# Swapping side chains on a nanobody against a Roadblock/LAMTOR2 protein

Our target was a Roadblock/LAMTOR2 domain-containing protein from *Desulfomonile tiedjei*.

Target sequence: MADLVLTKQSLDRIDEILGNLLGRSGAHTVLLIDKAGQLISFQGSMDQEKVASLAALTAANYGATTAIARLFGEEEFTLLFHKGKVENIHFSNVGDEYLMITIFNNNTHLGLVRLEVRKGLEEIEAMFAENLRQWFNT

Starting nanobody, numbered sequentially along the chain: QVQLVESGGGLVRPGGSLRLSCAASGSIFNIRYMGWYRQAPGKQRELVARINGSGRTYYADSVKGRFTISRDNAKNAVYLQMNSLKPEDTAVYYCNAFKVFSAVSSYWGQGTQVTVSS

Co-folded model of the target and the binder:
């Protein structure tokens, strides 16, 4: 199923969704990654060398926190968020195979970021569902 | 690999214009984004503008409305039109090409100096 997301057209659409999310949320960087830490798409001001490293680290972080959640009988925690003095990182699932990582500072706040991330998730998931239907209807 | 060759930098007075060019060669079929970064002495390198294969653009707030990134796919080239230049735009400007799903994600040009001074 990874190939359904990774067409040029799908990647261009994801870039648009992330760009709009960035503008509406006030976040400075947003990534879409797979659970293995591969970078799919990103938008924002962070240097891409840092973005590539962040993709690997946040995938590992998510995997560890999911394992912790399962010790408590949870499939996953419903909010995963790291608050720093300046930089904050919000995690969200996109379907079963991807993560959205949103990085923001004091120019915005978690409530707005969560709202706009949810809108972006719905757009991406709708795109995944349409691509999957098209594949099975051939 | 990917080679990037920049041109178009120079000295210009405040309010002036410059056009930077970047030609890409080599294994370019997997490039997802191309763009321009800049680095002033003593500062971190910062994104100026980025463009994807279908023409979607991203600009840093400090350059919106003054700079325009464009792409010529036939020439495998990216351009940065810089208008209404200010002294704070003085920096080395680097062309960048970025691949996703690659062990080497980023390729950089050697940089071209832009100086905005009276």
């Amino acid at each position: 199923m990874a190939d359904l997301v990774l067409t040029k057209q799908s990647l261009d659409r994801i870039d648009e969704i992330l760009g709009n999310l960035l503008g509406r949320s006030g976040a400075h960087t947003v990534l879409l990654i797979d659970k293995a830490g591969q970078l799919i798409s990103f938008q924002g001001s962070m240097d891409q060398e840092k973005v590539a490293s962040l993709a690997a680290l946040t995938a590992a972080n998510y995997g560890a926190t999911t394992a912790i959640a399962r010790l408590f009988g949870e499939e996953e925690f419903t909010l995963l968020f790291h608050k720093g003095k300046v930089e904050n990182i919000h995690f969200s699932n996109v379907g079963d195979e991807y993560l959205m990582i949103t990085i923001f500072n004091n120019n915005t706040h978690l409530g707005l970021v969560r709202l706009e991330v949810r809108k972006g998730l719905e757009e991406i998931e709708a795109m995944f569902a349409e691509n999957l239907r098209q594949w099975f209807n051939t | 690999q990917v080679q990037l060759v920049e041109s178009g930098g120079g000295l210009v007075r405040p309010g002036g214009s410059l056009r930077l060019s970047c030609a890409a060669s080599g294994s370019i079929f997997n490039i997802r984004y191309m763009g321009w970064y800049r680095q002033a002495p003593g500062k971190q390198r910062e994104l100026v503008a980025r463009i994807n294969g279908s023409g979607r653009t991203y600009y840093a707030d400090s350059v919106k409305g003054r700079f325009t990134i464009s792409r010529d796919n036939a020439k495998n080239a990216v351009y940065l039109q810089m208008n209404s230049l200010k002294p704070e735009d003085t920096a080395v400007y680097y062309c960048n090409a970025f691949k996703v799903f690659s062990a080497v994600s980023s390729y950089w040009g050697q940089g071209t100096q832009v100086t905005v001074s009276s």

However plausible they may seem, the structures and binding effects that follow were all computed, not measured.

## 1. R32S, Y58K and F98L

For R32S, Y58K and F98L together, predicted binding was lower than for the starting nanobody, our first baseline. In CDR1, R32 had formed salt bridges with target D12 and D15. In CDR2, Y58 had rested on target G44, and in CDR3, F98 had lain against target L39, F42 and Q48. The mutant could not be placed reliably, and any of the swaps might have been responsible.

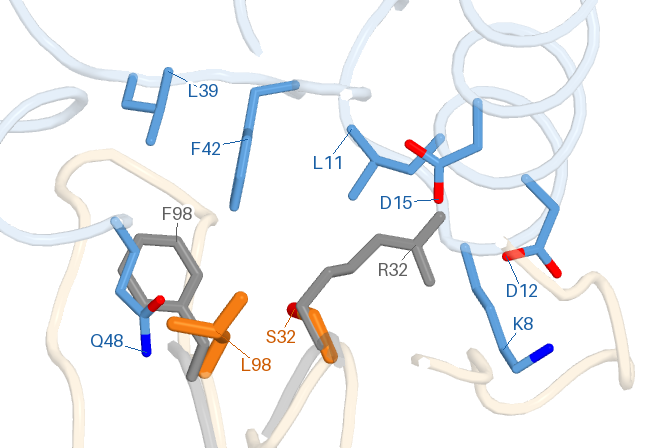
R32S and F98L overlaid on the baseline pose near target D12, D15, L39 and F42, with old side chains gray, new ones orange and target residues blue. In every panel, a dashed line is a polar contact in that particular model; the text counts only contacts that most of the models share.

## 2. N52D

After N52D in CDR2, predicted binding was better than the baseline's. The asparagine had hydrogen-bonded to target D15. The aspartate stayed against D15 but bonded to target Q43, while binder V100 gained contact with target I40. Neighbouring negative charges normally repel, so perhaps the new contacts outweighed that cost. This mutant became the baseline.

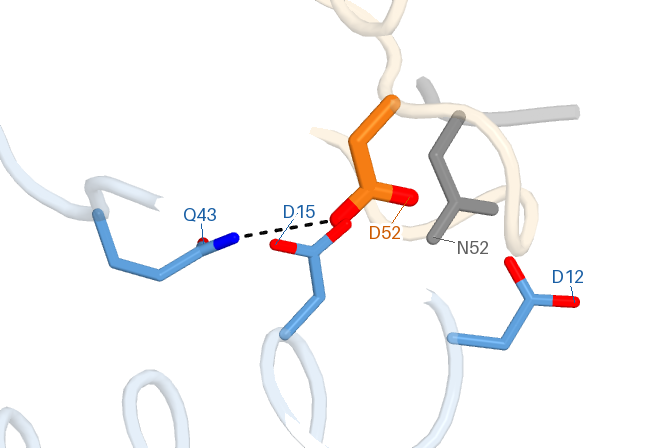
N52D beside target D12, D15 and Q43.

## 3. F98M, V100D and F101W

The CDR3 swaps F98M, V100D and F101W were predicted to be detrimental and were dropped. The original side chains had covered a largely hydrophobic target patch that included L6, L39, I40 and F42. Putting a charge there could have been costly, as could reshaping either ring, but no dependable structure emerged to tell us.

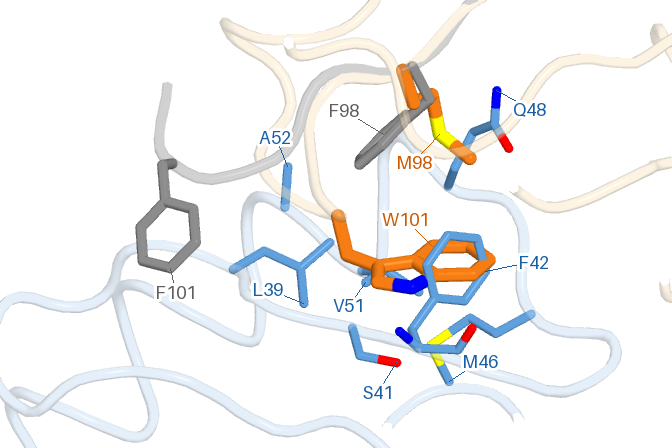
F101W and F98M overlaid on the baseline pose near target L39, F42 and Q48.

## 4. R32H, S54D and F98G

R32H, S54D and F98G made the nanobody bind far worse in the prediction, so the baseline stood. The mutant's position was uncertain, leaving us to reason from chemistry. Histidine would poorly replace R32's salt bridges, glycine removed F98's ring, and aspartate put an acid where binder S54 had touched target D12.

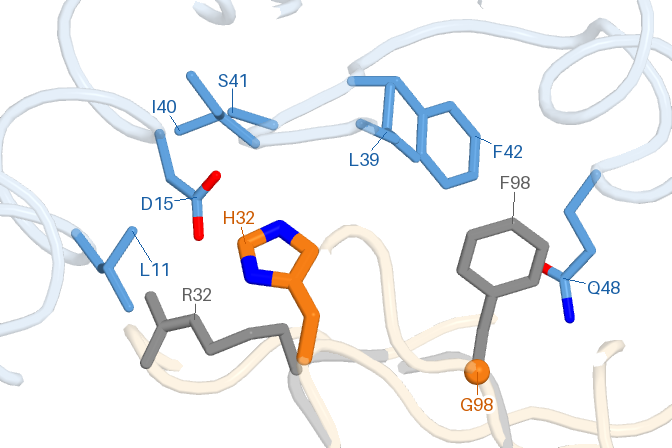
R32H and F98G overlaid on the baseline pose near target L11, D15, L39 and F42.

## 5. S54Y, R56N and S102G

With S54Y, R56N and S102G, computed binding was far higher, and all three entered the baseline. In CDR2, S54 had touched only D12 of the target, whereas tyrosine lay along the helix residues D12, D15 and E16, hydrogen-bonding to E16 and, through its backbone, to D15. Binder R56 had leaned on target G19, while asparagine bonded to the backbone of target D15 and met Q43.

In CDR3, S102 had grazed target Q38, and glycine made a backbone hydrogen bond to it. Other contacts shifted too: binder F101 reached target L11, and binder Y33 lost its bond to D15. We could not credit any one swap from this mutant alone.

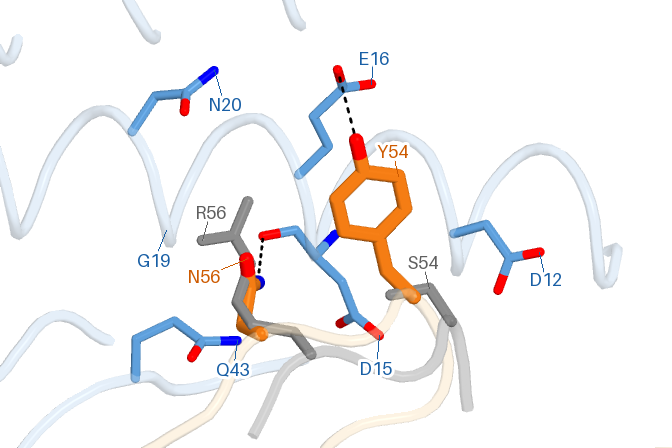
R56N and S54Y beside target D12, D15, E16, G19 and Q43.

## 6. G53M

After G53M in CDR2, modelled binding was far worse than the baseline's, and glycine stayed. It had only brushed target D12 and D15, but light contact need not mean spare room. Methionine may have crowded the helix or strained the loop, though the mutant gave no trustworthy complex to inspect.

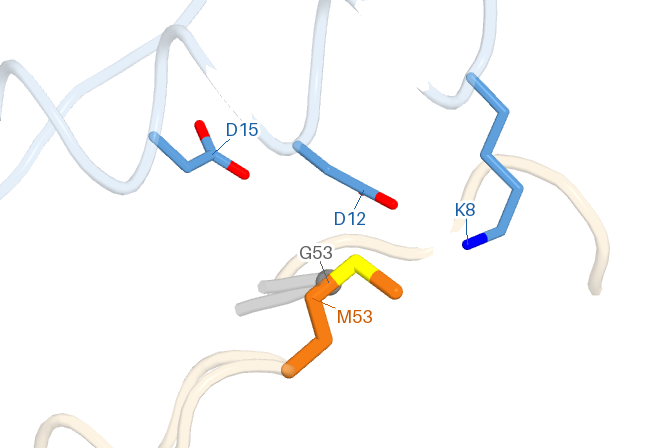
G53M near target K8, D12 and D15.

## 7. Y54A, F101L and V104A

Together, Y54A, F101L and V104A were neutral for predicted binding and were not kept. Binder A54 still touched target D12, D15 and E16 without tyrosine's hydrogen bonds, while its neighbour G53 gained a backbone bond to D15. Leucine at 101 gave up target L6 but bonded, backbone to backbone, with target L39. Alanine at 104 nearly lost touch with target A52. Gains and losses may have cancelled.

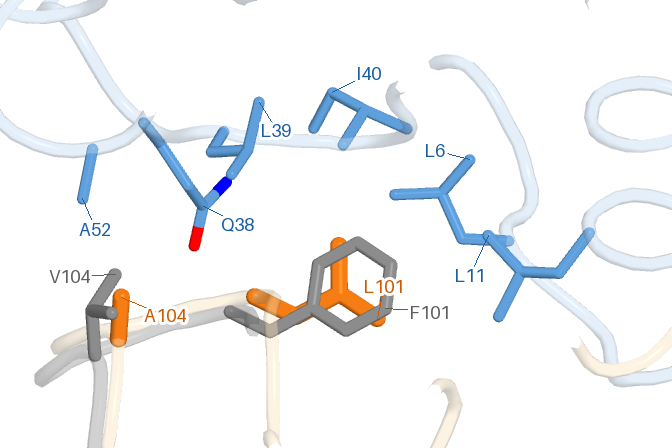
F101L and V104A near target L6, L11, L39, I40 and A52.

## 8. F98I

F98I alone was predicted to make the nanobody bind far worse, and it was discarded. With the ring gone from target L39, F42 and Q48, no convincing arrangement was found. Isoleucine is hydrophobic too, which suggested that this site needed phenylalanine's reach or flat shape.

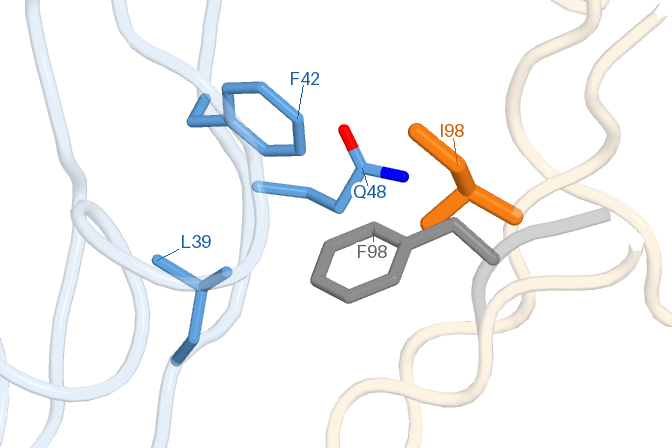
F98I beside target L39, F42 and Q48.

## 9. Y54A

For Y54A by itself, expected binding was far lower, so tyrosine remained. Alanine still touched target D12 and D15, but lost E16 and the hydrogen bonds. Recall that mutant 7 had tolerated this very swap. Its companions there had apparently compensated, a reminder that a neutral combination can hide a costly change.

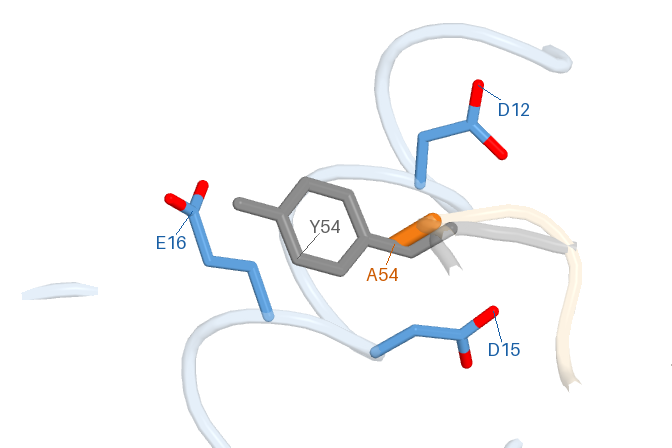
Y54A beside target D12, D15 and E16.

## 10. D52K, N56K and F98L

After D52K, N56K and F98L, predicted binding fell far below the baseline, which we kept. Binder D52 and N56 had both engaged target D15 and Q43. Lysines might look attractive near an acidic helix, but they arrived with the loss of F98's ring, and without a settled structure we could not separate the effects.

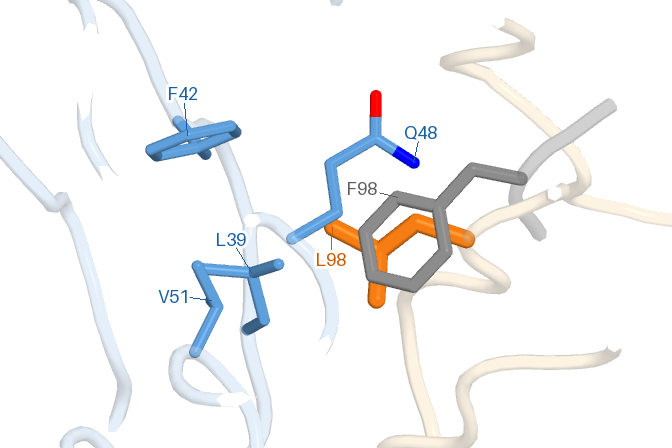
F98L near target L39, F42, Q48 and V51.

## 11. V104T

V104T in CDR3 was neutral for computed binding and was not carried forward. Threonine rested on target A52, just as valine had. The two have similar branched shapes, and this contact seemed indifferent to trading a methyl for a hydroxyl.

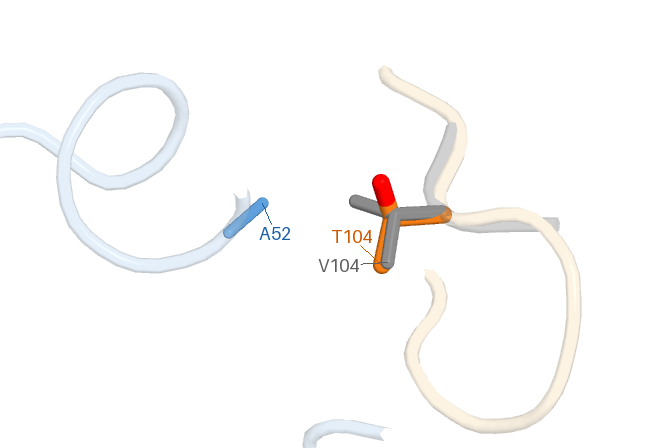
V104T beside target A52.

## 12. R50T, Y54R and Y58T

The CDR2 swaps R50T, Y54R and Y58T made the modelled nanobody bind far worse, and none was retained. Binder R50 had lain against target F42 and bonded to the backbone of G44. Binder Y58 had covered target G44 and S45, and Y54 the acidic helix. The short threonines may have lacked reach, but the mutant's placement was too doubtful to assign blame.

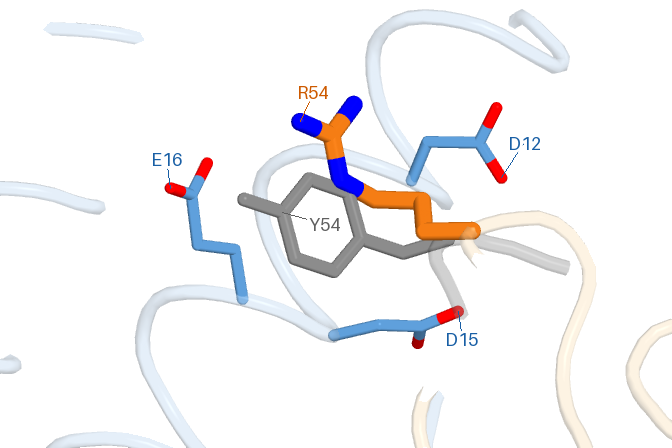
Y54R, from the triple mutant, near target D12, D15 and E16.

## 13. Y54R

For Y54R alone, predicted binding was far lower, and the baseline held. You might have expected arginine to suit target D12, D15 and E16, yet no well-defined complex formed. Opposite charge was apparently no substitute for the way tyrosine fitted and bonded along that helix.

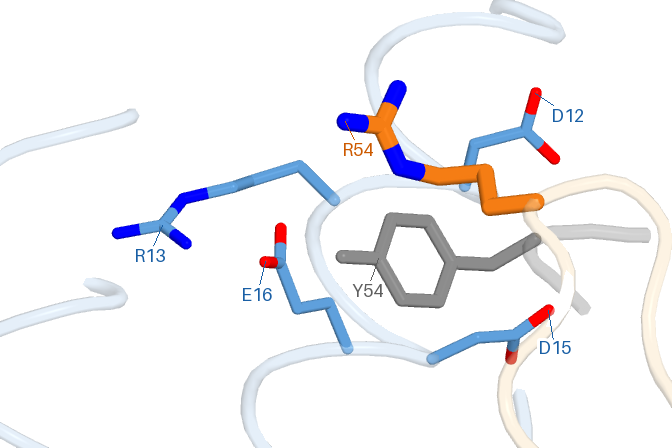
Y54R near target D12, R13, D15 and E16.

## 14. F29L, R32N and Y54F

Following F29L, R32N and Y54F, computed binding was far worse than the baseline's, and the mutant was set aside. In CDR1, F29 had made no consistent target contact. R32N removed the charge that had paired with target D12 and D15, and Y54F removed a hydroxyl, the likely partner of target E16. With the complex unresolved and the swaps combined, the hydroxyl's own worth stayed unknown.

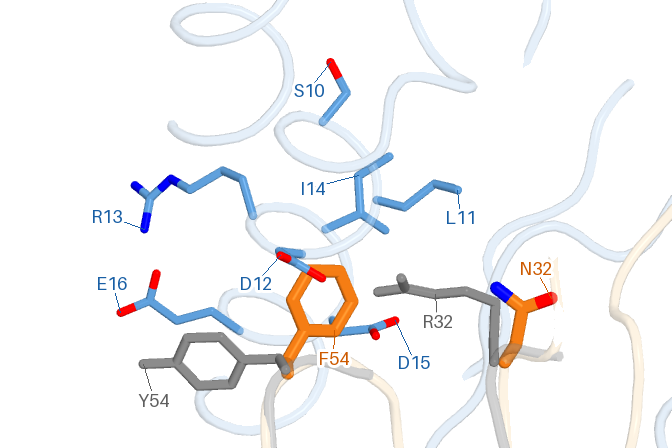
Y54F and R32N overlaid on the baseline pose near target L11, D12, D15 and E16.

## 15. F101L

F101L in CDR3 was beneficial for predicted binding and joined the baseline. Leucine kept target L11 and I40, let go of L6, and gained a hydrogen bond between its backbone and that of target L39. Phenylalanine had made that bond in an earlier baseline, so the smaller side chain perhaps just helped the loop settle against the target. This gain may also have offset Y54A in mutant 7.

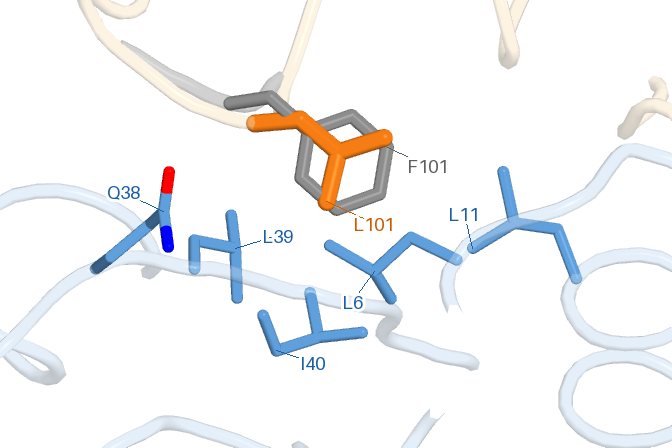
F101L among target L6, L11, L39 and I40.

## 16. N56T

N56T in CDR2 was predicted to make the nanobody bind far worse, and asparagine stayed. Threonine still touched target Q43 but lost the bond to the backbone of D15. Binder Y54 also lost its packing and backbone bond with D15, suggesting that asparagine had helped hold this stretch of loop on the helix.

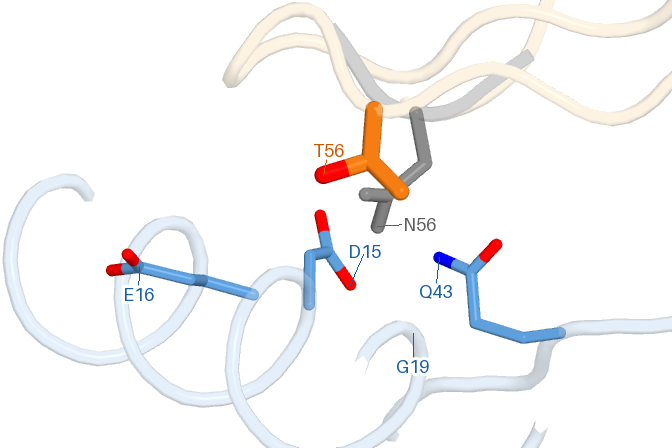
N56T near target D15, E16, G19 and Q43.

## What the predictions favored

The best design was mutant 15, carrying N52D, S54Y, R56N, F101L and S102G, and it was predicted to bind far better than the starting nanobody.

Final sequence: QVQLVESGGGLVRPGGSLRLSCAASGSIFNIRYMGWYRQAPGKQRELVARIDGYGNTYYADSVKGRFTISRDNAKNAVYLQMNSLKPEDTAVYYCNAFKVLGAVSSYWGQGTQVTVSS

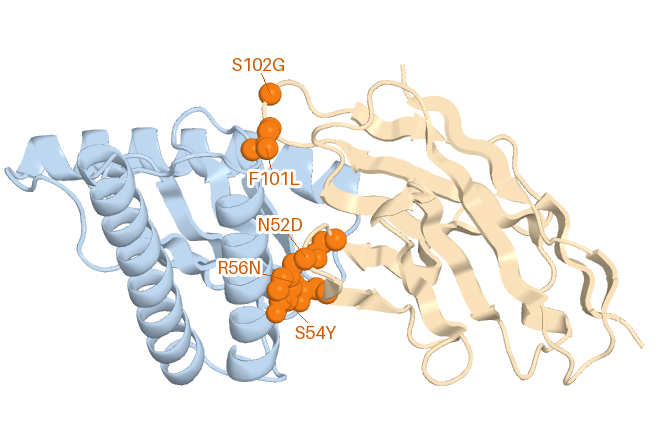
The final complex, with the target pale blue, the binder pale orange and side chains that differ from the start as orange spheres.

So what did this target want? Along its acidic helix, the predictions favored a closely fitted, hydrogen-bonding CDR2, with glycine at 53, tyrosine at 54 and asparagine at 56, each supported by a single swap. They also preferred aspartate to asparagine at 52, despite the nearby acid. Binder R32 supplied salt bridges, and R50 and Y58 met the target around G44, although these three were only ever changed alongside other positions.

On the target's hydrophobic patch, the predictions favored phenylalanine at binder position 98 and leucine at 101. Glycine at 102 offered a backbone bond but was never tested alone, and position 104 accepted valine or threonine.

The changes to avoid, by these predictions, were losing the ring at 98, adding bulk at 53, replacing the amide at 56, and trading tyrosine at 54 for alanine alone or for arginine, however inviting the neighbouring acids looked.